Designing a minibinder against GroES

The target is a eukaryotic GroES protein, a co-chaperonin that assists protein folding. Its binding site combines loops near the N-terminus, a charged loop farther along the chain and several strands.

Target sequence: MAKRLLPLLNRVLIEKIVPPTKTNSGILLPEKSSKLNSGKVIAVGPGARDREGKIIPISVKEGDIVLLPEYGGNEVKLGEKQFYLFRDEDLLGTLHE

Starting binder, an 84-residue helical minibinder: DKVVRMLIDDAYYIERDANDPKKLFVREGSKKKVKKYFKEEEEMLKIHIKEYKEFPQLKKVVKVLKKVLKRVKKMRKIALRALA

This is the structural model for those sequences.
């Protein structure tokens, strides 16, 4: 369990999937690709309690690909990699293959 | 900066939930379930403290989590004595 940021409460650690604006050949890719606002779930928090004290389980799991809102999330840099913390309820959906 | 403040606020939220033994007993419904609540909360806090220590930028969060864990352990003791 070492070497990852385990979120608290109902937070989810996301690594955004950003299509390259340049390939190795230097060609710019369209910014409006379907992956522009998506991310991979790296870690999930334990869940938050409702008014009755029941833990509401987080609806996503590590490895899921999720759709992200255009605005939101809190950036956190872990080593050289950049991640984002979102609340579970702010995720727009899960992408299924 | 903002993430550190957010995580500190989360830690205090966890402390606040544990800080009223009578309310916990009513919510959980039995002494056994209150014991389970504290066991799970303390284990969760210990895991987060261990993992967050790996990140120097979270030093302040670790300090708060340790304080919260200490408070939660105190509240467990108070809650179980009150339910005896």
């Amino acid at each position: 369990m070492a070497k990852r940021l385990l979120p608290l409460l109902n937070r989810v650690l996301i690594e955004k999937i950003v299509p390259p604006t340049k390939t190795n050949s230097g060609i710019l890719l369209p910014e409006k690709s379907s992956k522009l606002n998506s991310g991979k779930v790296i870690a999930v928090g334990p869940g938050a309690r409702d008014r009755e004290g029941k833990i509401i389980p987080i609806s996503v799991k590590e490895g899921d690909i999720v759709l992200l809102p255009e605005y939101g999330g809190n950036e956190v840099k872990l080593g050289e990699k950049q991640f984002y913390l979102f609340r579970d309820e702010d995720l727009l959906g899960t992408l299924h293959e | 900066d903002k993430v550190v403040r957010m995580l500190i606020d989360d830690a205090y939220y966890i402390e606040r939930d544990a800080n009223d033994p009578k309310k916990l007993f009513v919510r959980e419904g039995s002494k056994k379930k209150v014991k389970k609540y504290f066991k799970e909360e303390e284990e969760m806090l210990k895991i987060h403290i261990k993992e967050y220590k790996e990140f120097p930028q979270l030093k302040k969060v670790v300090k708060v989590l340790k304080k919260v864990l200490k408070r939660v352990k105190k509240m467990r003791k108070i809650a179980l004595r009150a339910l005896a």

All structures and outcomes here come from comparing computer-predicted complexes, and none is measured. Each mutant is built on and compared with the reference, the best design so far.

The binder's Arg27, in helix 1, rests against target Glu52 and Gly53, near the like charge of Arg49. Statement: R27I would impair recognition of the target. True?

Prediction: True, and severely. No reliable bound structure emerges. The long, polar arginine may suit this charged loop despite the nearby repulsion.

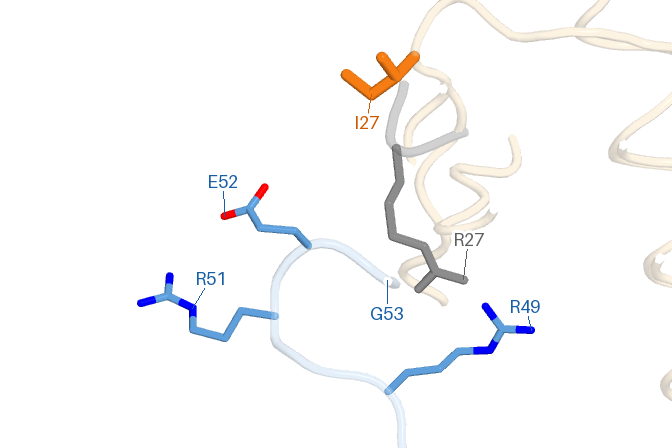
R27I overlaid on the reference pose near target Arg49, Glu52 and Gly53, with the old side chain gray, the new one orange and target residues blue. Only one of the repeated predictions is pictured each time, with dashes for its possible hydrogen bonds; some don't hold up in repeat predictions, and the text doesn't count them.

In helix 2, the binder's His48 hydrogen-bonds to the backbone of target Leu6 and Pro7 and lies against Leu6 and Leu8. Does H48N strengthen, weaken or preserve binding?

Prediction: It weakens binding greatly, leaving the placement uncertain. Asparagine can form hydrogen bonds, but probably lacks the reach and flat surface of the ring.

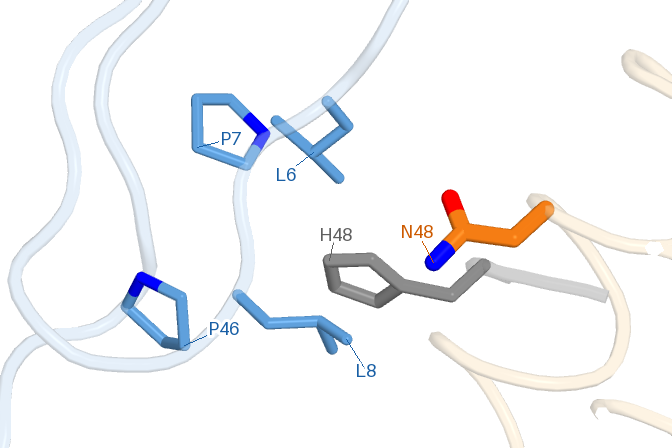
H48N overlaid on the reference pose, with target Leu6, Pro7 and Leu8.

The binder's Asp10 (helix 1) touches target Leu8 and Leu9 and forms a salt bridge with Arg11, while its Glu51 (helix 2) touches Leu6. Does D10E/E51H disrupt association?

Prediction: No, association is about the same. Glu10 keeps the salt bridge and His51 adds hydrogen bonds to the backbone of target Arg4 and Leu6, but binder Tyr13 loses Leu9. Gains and losses may cancel.

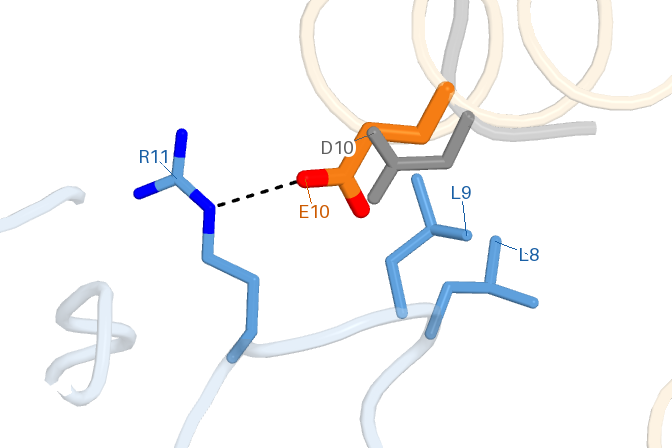
D10E beside target Leu8, Leu9 and Arg11.

In helix 1, the binder's Ala11 grazes target Leu8, and its Tyr13 lies against Leu9. Statement: A11S/Y13F would impair recognition. True?

Prediction: True, markedly, with no dependable pose. Serine may weaken the helix, or the tyrosine hydroxyl may matter; the pair cannot separate these possibilities.

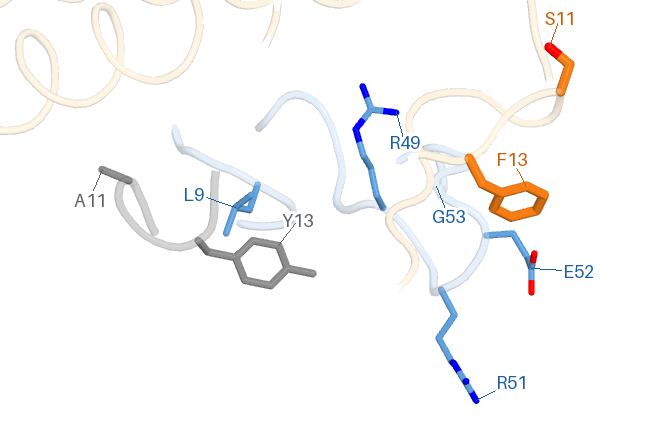
A11S/Y13F overlaid on the reference pose, with target Leu9 and the loop from Arg49 to Gly53.

The binder's Met6 reaches from helix 1 to target Arg11, Asn74 and Leu85. What is your estimate for M6V: stronger, weaker or preserved binding?

Prediction: Much weaker, and the complex cannot be modelled with confidence. Short, branched valine probably cannot span the strand surface that flexible methionine covers.

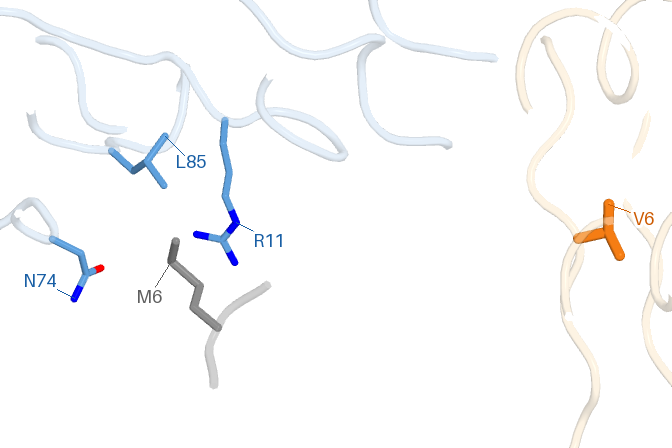
M6V overlaid on the reference pose, with target Arg11, Asn74 and Leu85.

Also in helix 1, the binder's Ile14 sits against target Leu9. Does I14L disrupt association?

Prediction: No, association is essentially unaffected. Leu14 only brushes target Leu8 and Leu9, while binder Leu58 gains contact with Leu5. Either hydrophobic shape seems acceptable.

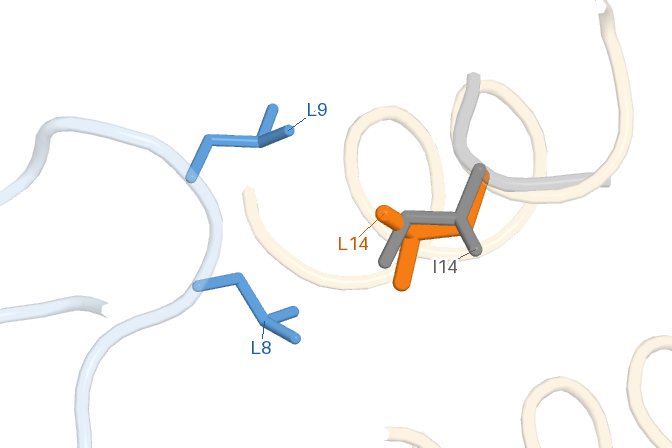
I14L beside target Leu8 and Leu9.

The binder's Asp10 pairs with target Arg11, next to Leu8 and Leu9. Statement: D10W would impair recognition. True?

Prediction: True, by a wide margin, with no trustworthy pose. Tryptophan removes the negative charge that aspartate and glutamate share, and its bulk may crowd the interface.

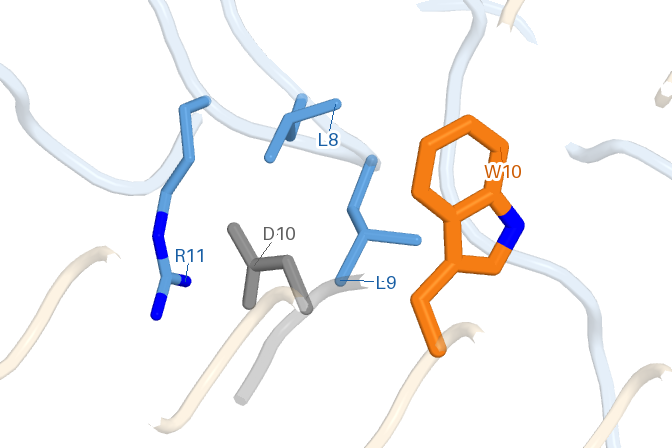
D10W with target Leu8, Leu9 and Arg11.

The binder's His48 bonds to the backbone of target Leu6 and Pro7. Does H48Q strengthen, weaken or preserve binding?

Prediction: It weakens binding sharply, and the pose is unresolved. Glutamine is longer than asparagine yet also falls short, suggesting that the ring's shape and bonding geometry matter beyond reach alone.

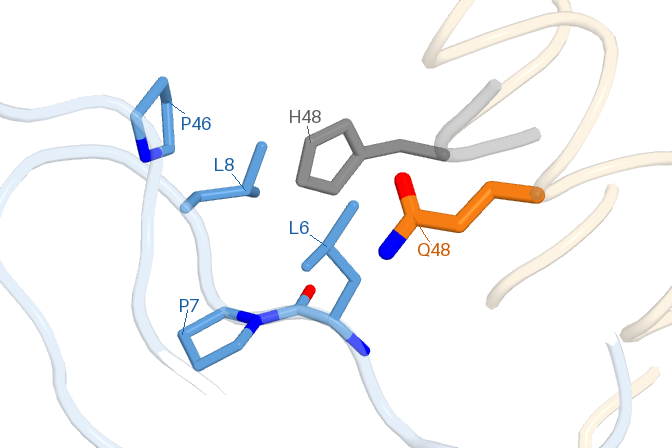
H48Q overlaid on the reference pose, with target Leu6, Pro7 and Leu8.

The binder's Glu41, in helix 2, forms a salt bridge with target Arg49. Does E41L disrupt association?

Prediction: No, association changes little. Leu41 makes no lasting target contact and binder Arg27 loses Glu52, but binder Glu28 now pairs with Arg49. That replacement bridge may compensate.

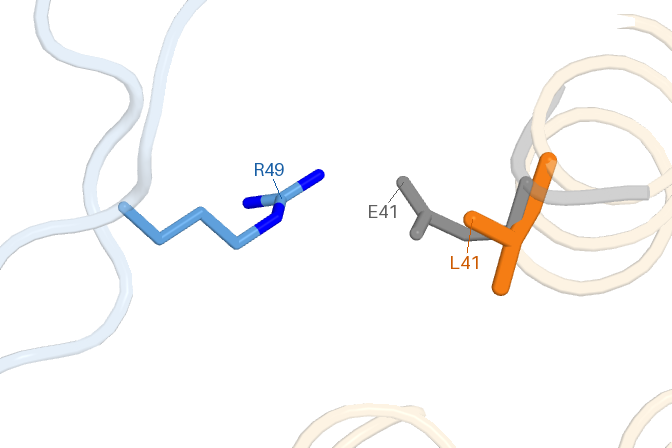
E41L near target Arg49.

In helix 1, the binder's Val3 touches target Asn74 and Val76, and its Met6 touches Arg11, Asn74 and Leu85. Statement: V3N/M6D would impair recognition. True?

Prediction: True, heavily. Asn3 keeps contact with target Asn74 and bonds to the Glu75 backbone, and Asp6 bonds to Asn74. Binder Leu7 gains Leu85 and Asp10 gains a bridge to Arg87, while Arg27 loses Glu52. The new contacts apparently cannot repay the lost hydrophobic cover, though neither substitution can be blamed alone.

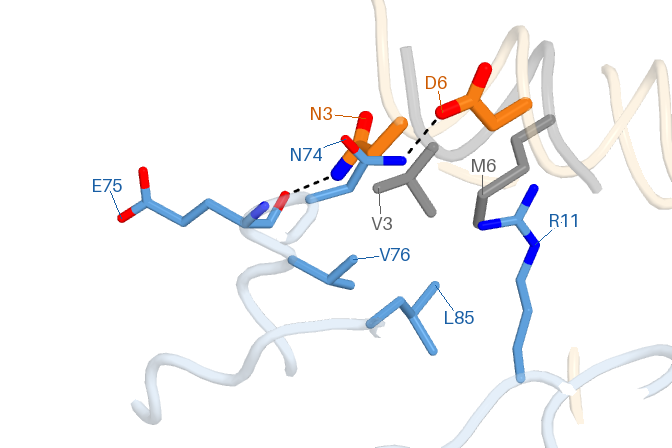
V3N/M6D with target Arg11, Asn74, Glu75, Val76 and Leu85.

The binder's Tyr52, in helix 2, lies against target Leu5, Leu6 and Leu8 and bonds to the Leu6 backbone. Would you expect Y52R to strengthen, weaken or preserve binding?

Prediction: Binding is far weaker, with no credible placement. Losing the ring and putting a charge among leucines are both likely costs.

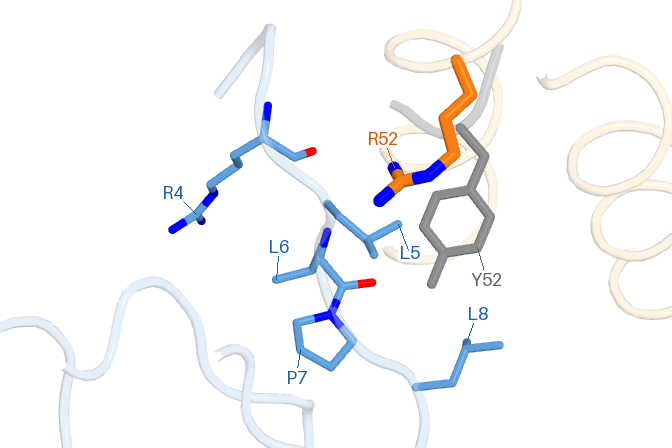
Y52R overlaid on the reference pose, with target Arg4 through Leu8.

The binder's Val3 covers target Asn74 and Val76. Does V3G disrupt association?

Prediction: Yes, badly, and no firm pose is found. Glycine offers no side chain for packing and may loosen the start of the helix.

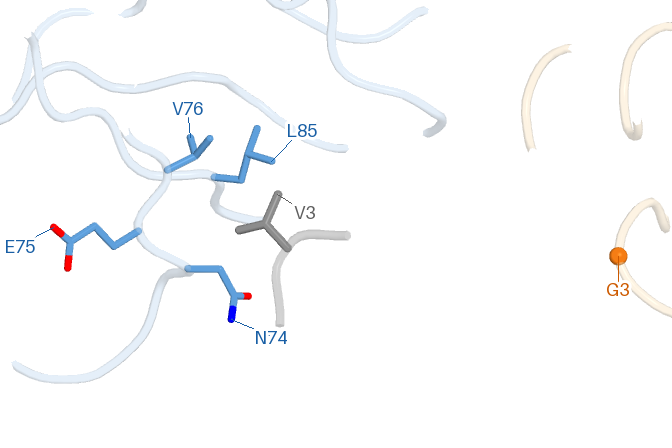
V3G overlaid on the reference pose, with target Asn74, Glu75 and Val76.

The binder's Glu28, in helix 1, has only glancing contact with target Arg49. Statement: E28W would impair recognition. True?

Prediction: True, greatly, leaving the binding mode uncertain. So slight a contact does not explain this, although added bulk or lost negative charge near Arg49 could contribute.

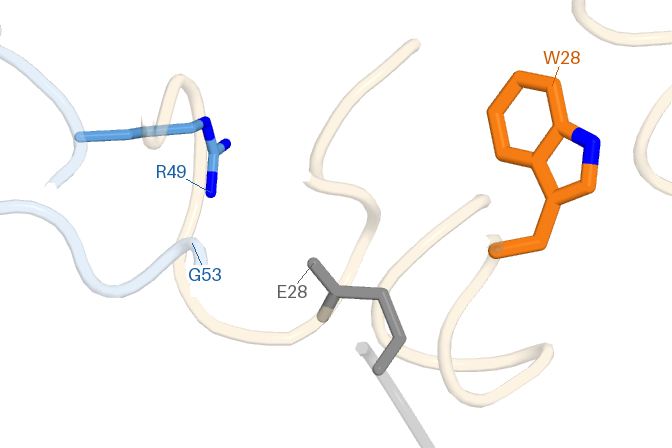
E28W overlaid on the reference pose, with target Arg49 and Gly53.

The binder's Glu51 rests on target Leu6. Does E51I strengthen, weaken or preserve binding?

Prediction: It strengthens binding, and this mutant becomes the reference. Ile51 touches the same leucine, probably as a better hydrophobic partner. Polar histidine, tried alongside D10E, brings no such gain.

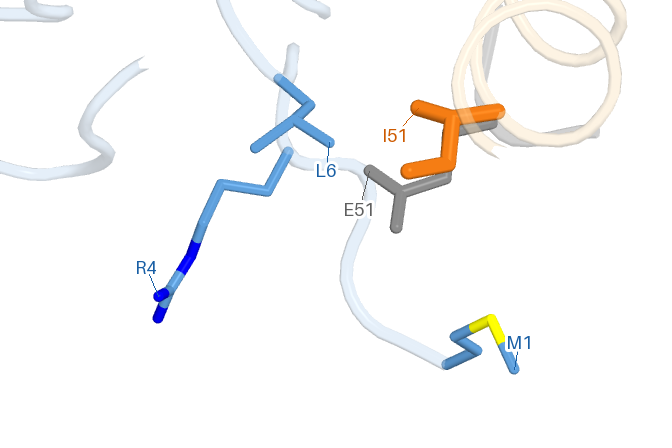
E51I with target Met1, Arg4 and Leu6.

The binder's Val3 contacts target Asn74 and Val76, while its Ile47, in helix 2, just reaches Leu6. Does V3T/I47K disrupt association?

Prediction: No, association is promoted, and both substitutions join E51I in the reference. Thr3 keeps Asn74 and trades Val76 for a hydrogen bond to the Glu75 backbone. Lys47 settles against Leu6, presumably through its hydrocarbon stem, while binder Met44 loses Pro46. Either substitution could be responsible; Asn3 makes the same bond in the much poorer V3N/M6D, so that bond is no guarantee.

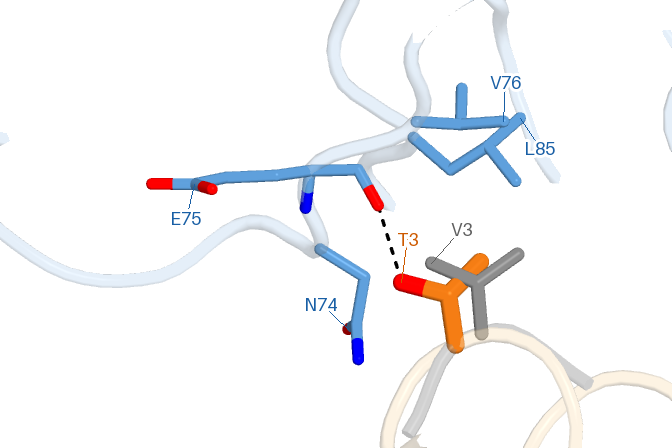
V3T with target Asn74, Glu75 and Val76.

The binder's Glu41 pairs with target Arg49. Statement: E41D would impair recognition. True?

Prediction: True, drastically, with no reliable pose. Since leucine is tolerated here in the starting design, a lost salt bridge is an incomplete explanation. Aspartate may misplace the charge or destabilize the helix, which glutamate and leucine both favor.

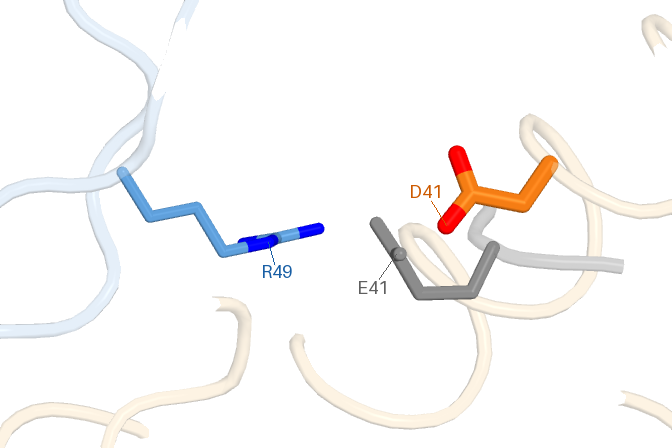
E41D overlaid on the reference pose, with target Arg49.

The binder's Tyr52 combines packing on the N-terminal leucines with a bond to the target's Leu6 backbone. Does Y52I strengthen, weaken or preserve binding?

Prediction: It weakens binding. Ile52 retains only target Leu5, although binder Met44 regains Pro46. Together with Y52R, this suggests that the position wants both a broad hydrophobic ring and its hydrogen-bonding hydroxyl.

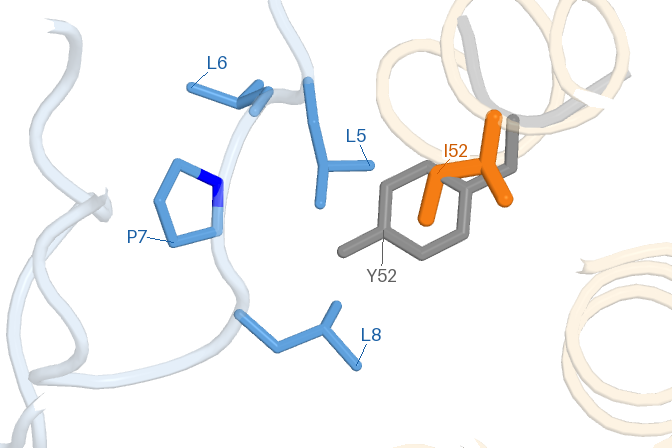
Y52I with target Leu5 through Leu8.

The binder's Pro21, in helix 1, makes no consistent contact with the target. Does P21K disrupt association?

Prediction: No, association is promoted, and P21K enters the reference. Lys21 bonds to the backbone of target Asp50 and lies along Arg51, Glu52 and Gly53. Binder Arg27 leaves that loop and the like charge of Arg49, and Met44 regains Pro46. Lysine probably grips the loop better, and removing proline may also regularize the helix.

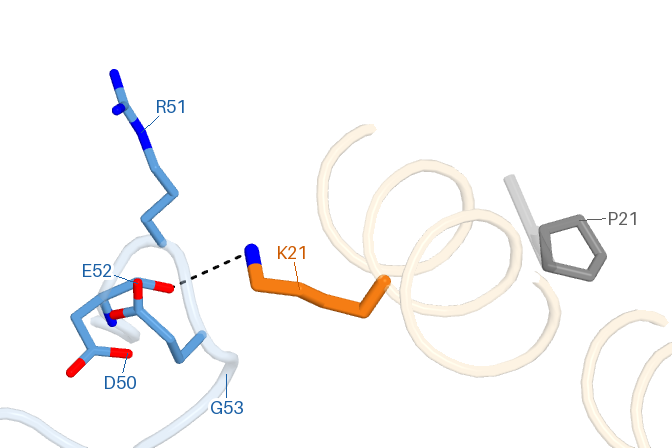
P21K with target Asp50 through Gly53, the earlier binder overlaid on the new pose.

The best design overall carries V3T/P21K/I47K/E51I. It is predicted to bind far better than the start, with a confidently modelled interface.

Final binder: DKTVRMLIDDAYYIERDANDKKKLFVREGSKKKVKKYFKEEEEMLKKHIKIYKEFPQLKKVVKVLKKVLKRVKKMRKIALRALA

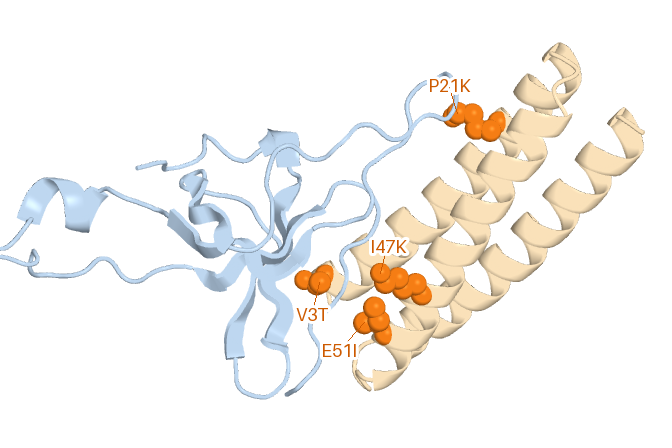
The final complex, with the target pale blue, the binder pale orange and side chains that differ from the start as orange spheres.

Against the target's N-terminal leucines, the predictions favor binder His48 and Tyr52, rings that both pack and bond to backbone, with hydrophobic Ile51 beside them. Lys47 is favored only as tested, together with Thr3. On helix 1 they favor a long hydrophobic side chain at position 6, an acid at 10 facing target Arg11, isoleucine or leucine at 14, and a small branched residue at 3. At the target's charged loop they favor binder Lys21, with acids such as Glu40 and Glu41 near Arg49, although the Glu41 bridge appears replaceable.

The predictions argue against amides at binder position 48, arginine or isoleucine at 52, shortening Met6, glycine at 3, tryptophan at 10 or 28, and aspartate at 41. They also disfavor A11S/Y13F as a pair and, at least while Pro21 is present, isoleucine at 27.